# Reading a minibinder's interface, substitution by substitution

The starting design is a 67-residue minibinder with three helices. It rests mainly by its second and third helices against its target, a putative pre-16S rRNA nuclease from Actinomycetota.

Target sequence: MRSLGIDLGSKRVGVAMSDSSGTIASPLTVIVRGPNRAQDHKKIQQLIDEYEVDCVVVGMPISMSGKLGTAANSAQDEISEMRNTLTVPIYSYDERLTSKTANDSMIMANMKAQARRRIVDKIAAAVMLQGWLDHADRKKS

Starting design: RRRIRKMFRKLLEMLRVALEGNGMSEEAIEEFVEAFRRYEDASDEELILLMEYLFYLFRRIIRRAQQ

This is the structural model for those sequences.
């Protein structure tokens, strides 16, 4: 199952993709936000068509306190819009679950320190998607 | 600069071998290699971040193989 990982940022959307067997997530691209979400979602659909993606996974930016802030509410609204537009199932993944070990926490901390770099957006999407893949494999086995 | 690219290539090859030794298909391995080869000309700072992600993947592969 080929999956597309989406990191919804205010200015940029980070995109990662798994291999066809759903084993490894890799950074794919960054979508610079256009004039509206519908145009951003068309670009995501183009990626779905080009790579024959089977599902989309969207990271949920829930605070460490568990509260749904403005960013989480905005992400929920955008996911609802994407469900009306994209041709594949959409899953959400709690980004707090990507930090299972000290090493995982270190990569996330380093990425926050470098947040202005565009490559960070697509690596963040890859870290999130890889966390989701790891959880799916555990449930299947 | 040139040394970081060499380190990046070396790490990719090590992970390729590790993936092969853990029973990943040739197709999945080729997708992995191509997905990161495209970043070969990235800046040193970007390559360092990508290598940190590759180390994260290596640890994940080891953990998965032990289960």
């Amino acid at each position: 199952m080929r999956s597309l990982g989406i990191d919804l940022g205010s200015k940029r959307v980070g995109v990662a993709m798994s291999d066809s067997s759903g084993t490894i997530a890799s950074p794919l691209t960054v979508i610079v936000r256009g004039p509206n979400r519908a145009q951003d979602h068309k670009k995501i659909q183009q990626l779905i068509d080009e790579y024959e993606v089977d599902c989309v996974v969207v990271g949920m930016p829930i605070s460490m306190s568990g509260k749904l802030g403005t960013a989480a509410n905005s992400a929920q609204d955008e996911i609802s819009e994407m469900r009306n537009t994209l041709t594949v199932p959409i899953y959400s993944y709690d980004e707090r679950l990507t930090s299972k070990t000290a090493n995982d926490s270190m990569i996330m901390a380093n990425m926050k320190a470098q947040a202005r770099r565009r490559i960070v957006d697509k690596i963040a999407a890859a870290v999130m998607l890889q966390g989701w893949l790891d959880h799916a494999d555990r449930k299947k086995s | 600069r040139r040394r970081i690219r060499k380190m990046f290539r070396k790490l990719l090859e090590m992970l390729r071998v590790a993936l092969e030794g853990n029973g990943m298909s040739e197709e999945a391995i080729e997708e992995f290699v191509e997905a990161f080869r495209r970043y070969e000309d990235a800046s040193d700072e970007e390559l360092i971040l990508l290598m940190e992600y590759l180390f994260y993947l290596f640890r994940r592969i080891i953990r998965r193989a032990q289960q």

Binder helix 2 follows the target from D19 to L28, and binder E31 forms a salt bridge with target R2. Helix 3 lies across the target's helices, setting binder Y53 among target I107, I123, A126 and V127. All structures and substitution effects described here are inferred from computer predictions, not measured.

## Trial 1: E to L at position 46

Q: Is E to L at position 46 predicted to be affinity-enhancing, affinity-reducing or affinity-neutral?

A: Affinity-reducing, in the prediction. Binder E46, on helix 3, lies against target I119. The leucine meets V120 instead, the binder shifts, and its E31 and Y39 lose hydrogen bonds. With target R117 nearby, an acid may suit this spot better than a hydrocarbon.

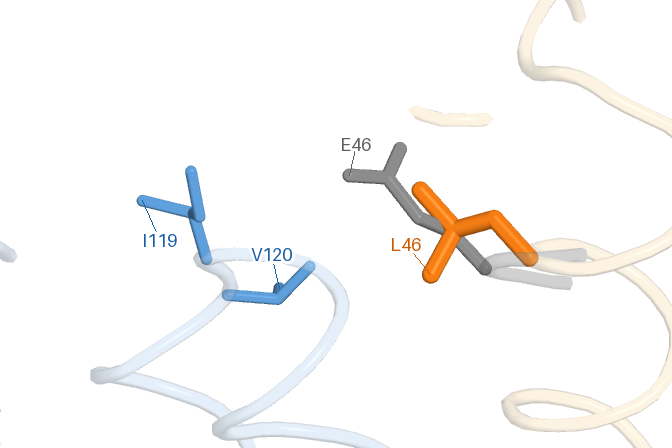
E to L at position 46 beside target I119 and V120, with the old side chain gray, the new one orange and target residues blue. Dashes in these pictures mark polar contacts in a single prediction; a bond that most other predictions lack is treated as absent in the text.

## Trial 2: L to M at position 19, E to G at 27, Y to E at 53

Q: Would you expect this variant to bind less or more avidly than the running best?

A: Far less avidly, as modelled, and it cannot be placed reliably on the target. Binder L19 normally touches target I24, E27 has no steady partner, and Y53 hydrogen-bonds to the backbone of target A25 and A126. Putting a charge in the tyrosine's hydrophobic surroundings is a likely cause, though it is not tested alone.

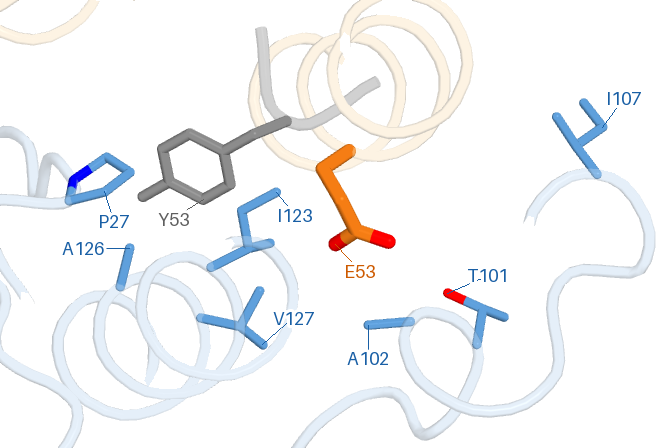
Y to E at position 53, with target residues including I107, I123, A126 and V127.

## Trial 3: E to Y at position 46, L to A at 49, Y to F at 56

Q: Does this variant outperform the running best at predicted binding?

A: No, it underperforms. On helix 3, the new Y46 reaches target I119, V120 and I123, but A49 only grazes Q114, which leucine rested against, and F56 gives up target I107. Losing the acid or the leucine's bulk may outweigh the new contacts.

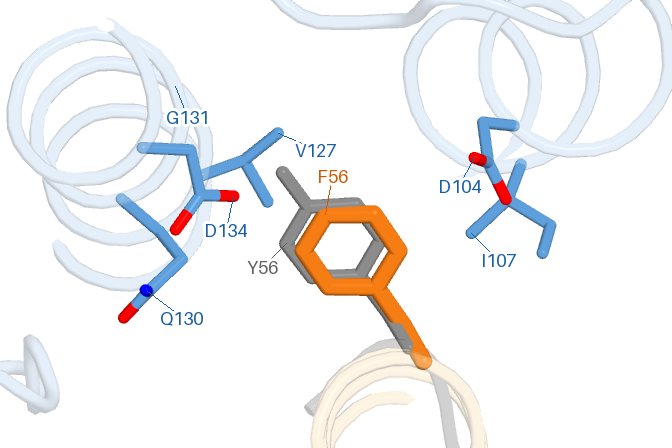
Y to F at position 56, with target residues including D104, I107 and Q130.

## Trial 4: L to V at position 19, E to L at 45, L to R at 57

Q: Keep or toss these substitutions, binding-wise?

A: Toss; predicted binding worsens greatly, and no dependable bound arrangement emerges. In the running best, binder L19 and L57 both touch target I24, while E45 meets target R117. A charge beside I24 or the loss of an acid beside R117 could each be costly, but the effects cannot be separated.

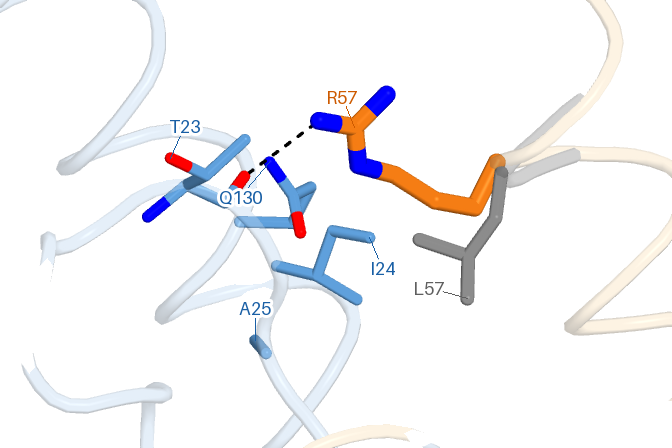
L to R at position 57 beside target T23, I24, A25 and Q130.

## Trial 5: A to S at position 28, S to P at 43, E to D at 46

Q: How would you categorise this set's predicted effect: affinity-enhancing, affinity-reducing or affinity-neutral?

A: Affinity-enhancing, as computed, so it becomes the running best. On helix 2, the S28 hydroxyl hydrogen-bonds to target D19 and S21, which alanine only brushed. The shorter acid D46 stays against target I119 and adds a salt bridge to R117, which binder loop residue P43 now grazes. The new polar links plausibly help, though this trial isolates neither.

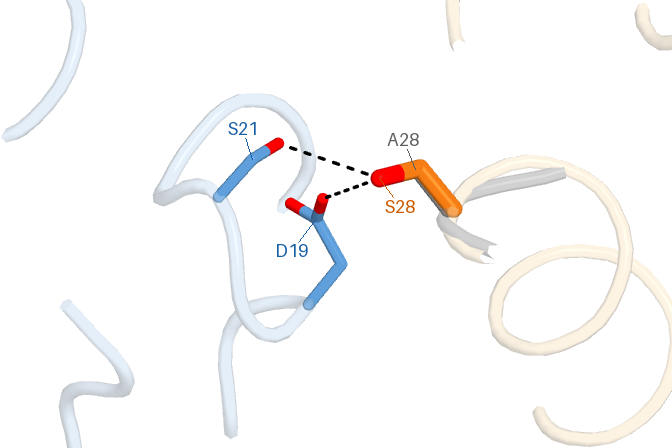
A to S at position 28 beside target D19 and S21.

## Trial 6: Y to F at position 56, I to V at 61, R to E at 63

Q: Does this variant bind less or more avidly than the running best?

A: About equally avidly, by prediction, so it is not carried forward. Binder F56 keeps target Q130 and adds D104 and V127, while binder Y39 loses contacts. Farther along helix 3, positions 61 and 63 hardly engage the target before or after, which may explain their tolerance.

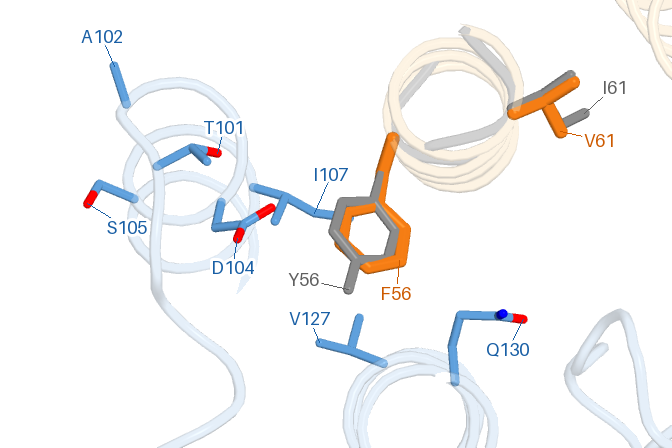
Y to F at position 56 and I to V at position 61, with target residues including D104, V127 and Q130.

## Trial 7: A to L at position 18

Q: Does the leucine variant outperform the running best at predicted binding?

A: No, they perform alike, and alanine stays. Neither side chain at this helix 1 position makes lasting contact with the target, so the extra bulk apparently has nothing to grip.

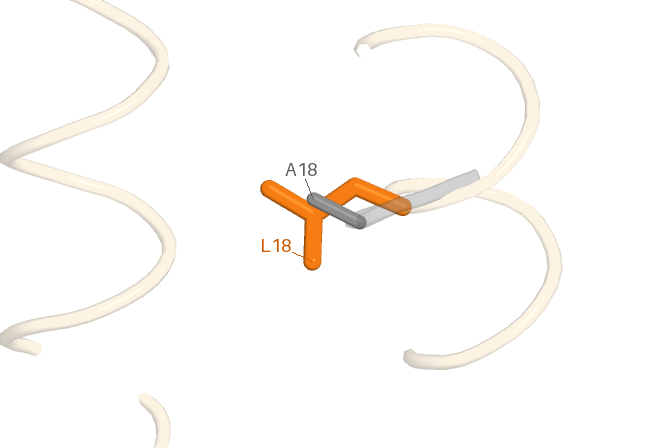
A to L at position 18, with no target residue near enough to draw.

## Trial 8: E to R at position 31

Q: E to R at position 31: keep or toss?

A: Toss; computed binding worsens. Binder E31 pairs with target R2, lies against D19 and hydrogen-bonds to S20. Arginine gives these up and brings its positive charge close to R2, probably turning attraction into repulsion. Binder Y39 also loses its hydrogen bonds to the target backbone.

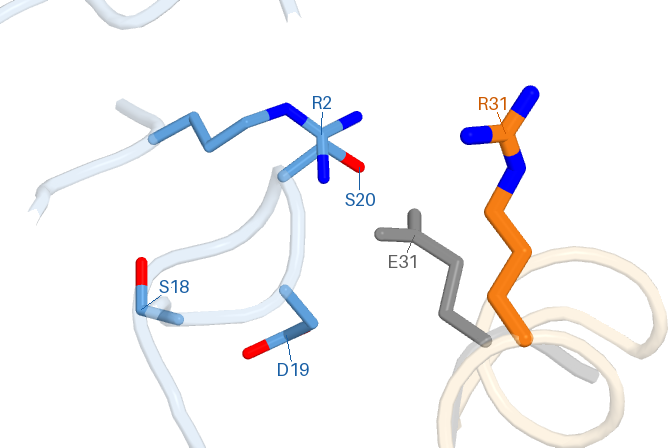
E to R at position 31 beside target R2, S18, D19 and S20.

## Trial 9: Y to F at position 56

Q: On its own, is this substitution predicted to enhance affinity, reduce it or leave it unchanged?

A: It is modelled as affinity-neutral, and tyrosine stays. Without the hydroxyl, the ring still meets target Q130 and also touches D104. Binder R60 gains a salt bridge to D104 while binder Y39 loses hydrogen bonds, so gains and losses may cancel.

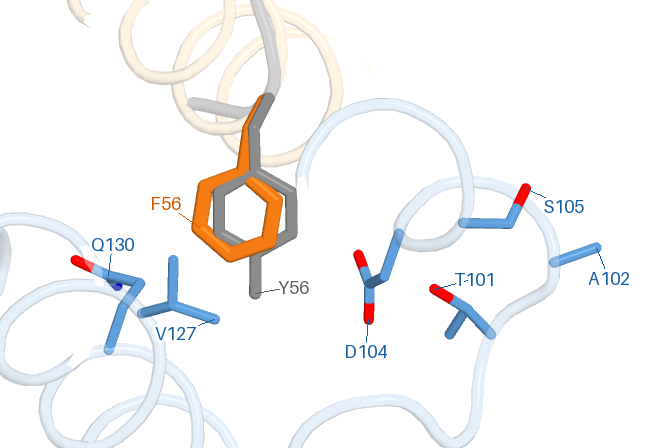
Y to F at position 56, with target residues including D104, V127 and Q130.

## Trial 10: L to M at position 19

Q: May I ask whether this variant binds less or more avidly than the running best?

A: About equally avidly, as computed, so leucine remains. On helix 1, L19 sits against target I24, whereas methionine only skims it. This tolerance suggests that the large drop in trial 2 involves the other substitutions.

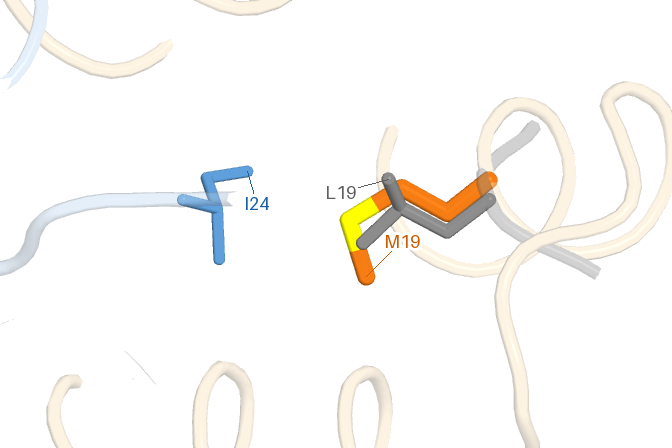
L to M at position 19 beside target I24.

## Trial 11: L to N at position 57

Q: Does the asparagine variant outperform the running best at modelled binding?

A: No, it underperforms. Binder L57 nestles against target I24 and Q130, while asparagine keeps only a faint touch on Q130. Binder M24 and Y53 also lose contact with target T23 and A25, respectively. A polar amide seems a poor replacement for leucine's hydrophobic surface, consistent with the arginine-containing variant of trial 4.

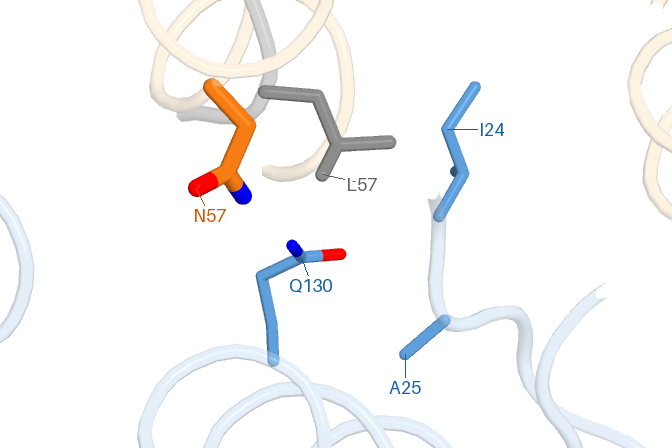
L to N at position 57 beside target I24, A25 and Q130.

## Trial 12: P to S at position 43

Q: Keep or toss this return to the starting residue?

A: Either; predicted binding is essentially unaffected, and the running best retains proline. Serine in this loop hydrogen-bonds to target R117, which proline merely brushes, without evident benefit. The gain in trial 5 therefore probably comes from binder S28, D46 or both.

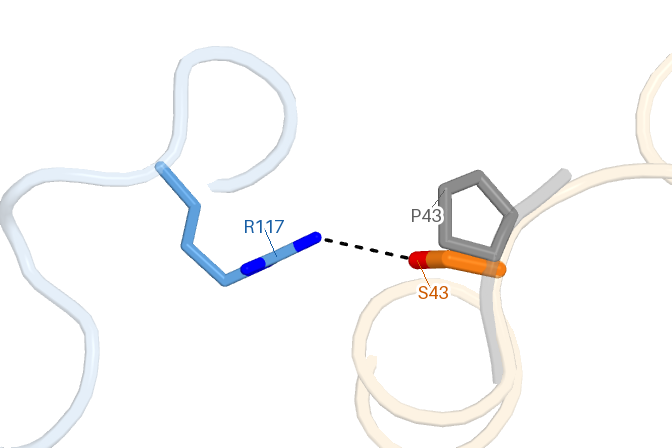
P to S at position 43 beside target R117.

## Trial 13: F to V at position 32

Q: Which predicted category fits: affinity-enhancing, affinity-reducing or affinity-neutral?

A: Affinity-enhancing, as modelled, and V32 joins the running best. On helix 2, valine keeps the phenylalanine's contact with target I24 and adds D19. Binder Y39 settles against target P27, though it loses hydrogen bonds, and binder E52 meets target I107. The smaller side chain may let the surfaces fit more closely.

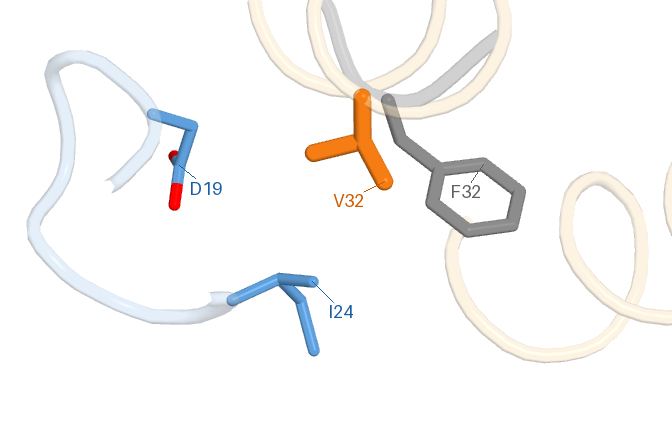
F to V at position 32 beside target D19 and I24.

## Trial 14: E to H at position 31, L to F at 49, E to Y at 52

Q: Is this variant expected to bind less or more avidly than the running best?

A: Less avidly, by prediction. Binder H31 loses the salt bridge to target R2 and the hydrogen bonds to S20. F49 adds target M111 and V120 to the leucine's contacts, while Y52 only grazes I107, which glutamate lay against. Trial 8 makes the missing acid at 31 a reasonable suspect, though the others may contribute.

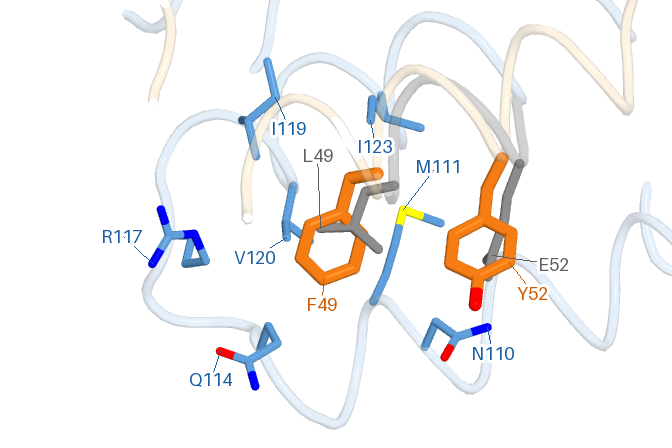
L to F at position 49 and E to Y at position 52, with target residues including N110, M111, Q114 and V120.

## Trial 15: E to R at position 27

Q: Does this charge reversal outperform the running best at computed binding?

A: No, they perform alike, and glutamate stays. Position 27 lies about a helical turn from binder E31, but neither residue here holds on to the target. Charge seems to matter much less without a partner.

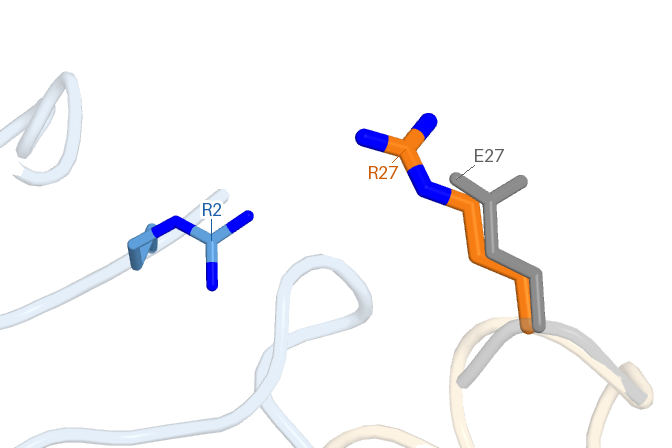
E to R at position 27, with target R2.

## Trial 16: E to P at position 26

Q: E to P at position 26: keep or toss, binding-wise?

A: Either; modelled binding hardly changes, so the running best stands. Neither residue has a steady target contact. Proline often disrupts helices, but it is probably tolerated here because it falls near the start of helix 2.

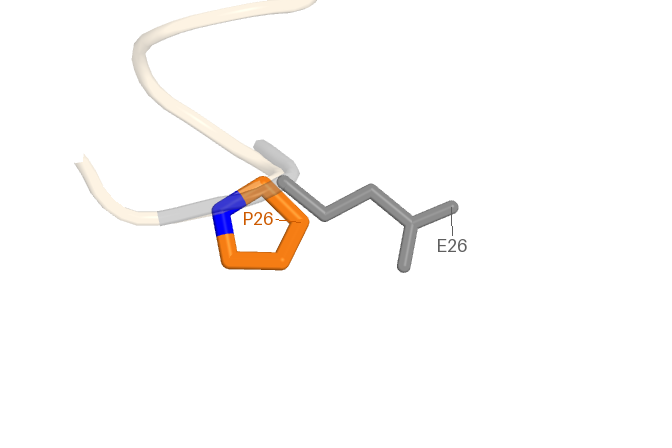
E to P at position 26, with no target residue near enough to draw.

## Trial 17: R to S at position 1

Q: Would you categorise its predicted effect as affinity-enhancing, affinity-reducing or affinity-neutral?

A: Affinity-enhancing, as computed, and S1 is kept. Neither residue at the binder's N terminus engages the target, and binder E52 loses its contact with target I107. The contacts do not explain this gain.

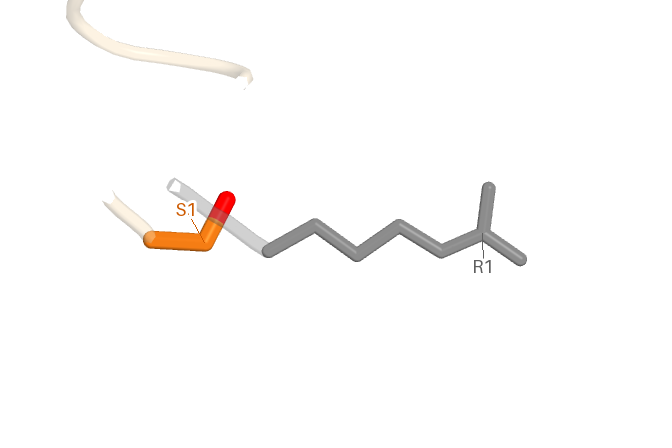
R to S at position 1, with no target residue near enough to draw.

## What this target wants from a binder

The overall best design comes from trial 17: SRRIRKMFRKLLEMLRVALEGNGMSEESIEEVVEAFRRYEDAPDEDLILLMEYLFYLFRRIIRRAQQ

It carries R to S at position 1, A to S at 28, F to V at 32, S to P at 43 and E to D at 46. Its predicted binding is far better than the starting design's, and its interface is modelled with confidence.

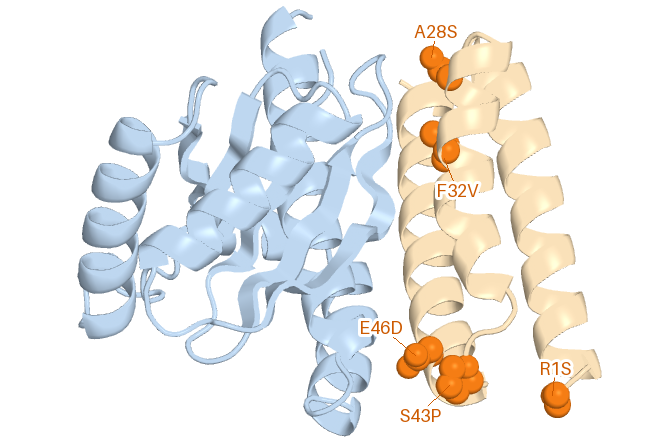
The whole final complex, with the target pale blue, the binder pale orange and side chains that differ from the start as orange spheres.

The predictions favor a hydrophobic centre. Binder Y53 lies against target I123, A126 and V127 while hydrogen-bonding to the backbone, although its importance is inferred only from its contacts and a combined trial. Leucine is preferred to asparagine at binder position 57, and compact valine to phenylalanine at 32, beside target I24.

Around that centre, they favor matched polar groups: glutamate at binder position 31 facing target R2 and, tested together, aspartate at 46 facing R117 and serine at 28 near D19 and S21. Binder F36, Y39, L50, R60 and R64 also line the interface, the arginines pairing with target D134 and D137, but no trial varies them.

The predictions disfavor replacing the acids at binder positions 31 and 46, introducing a polar side chain at 57 and, probably, placing a charge at 53. They tolerate the single substitutions tried at 18, 19, 26, 27, 43 and 56. Larger aromatic residues at 46 or 49 reach more of the target, yet the variants carrying them fare worse, so added contact alone is a poor guide to predicted binding.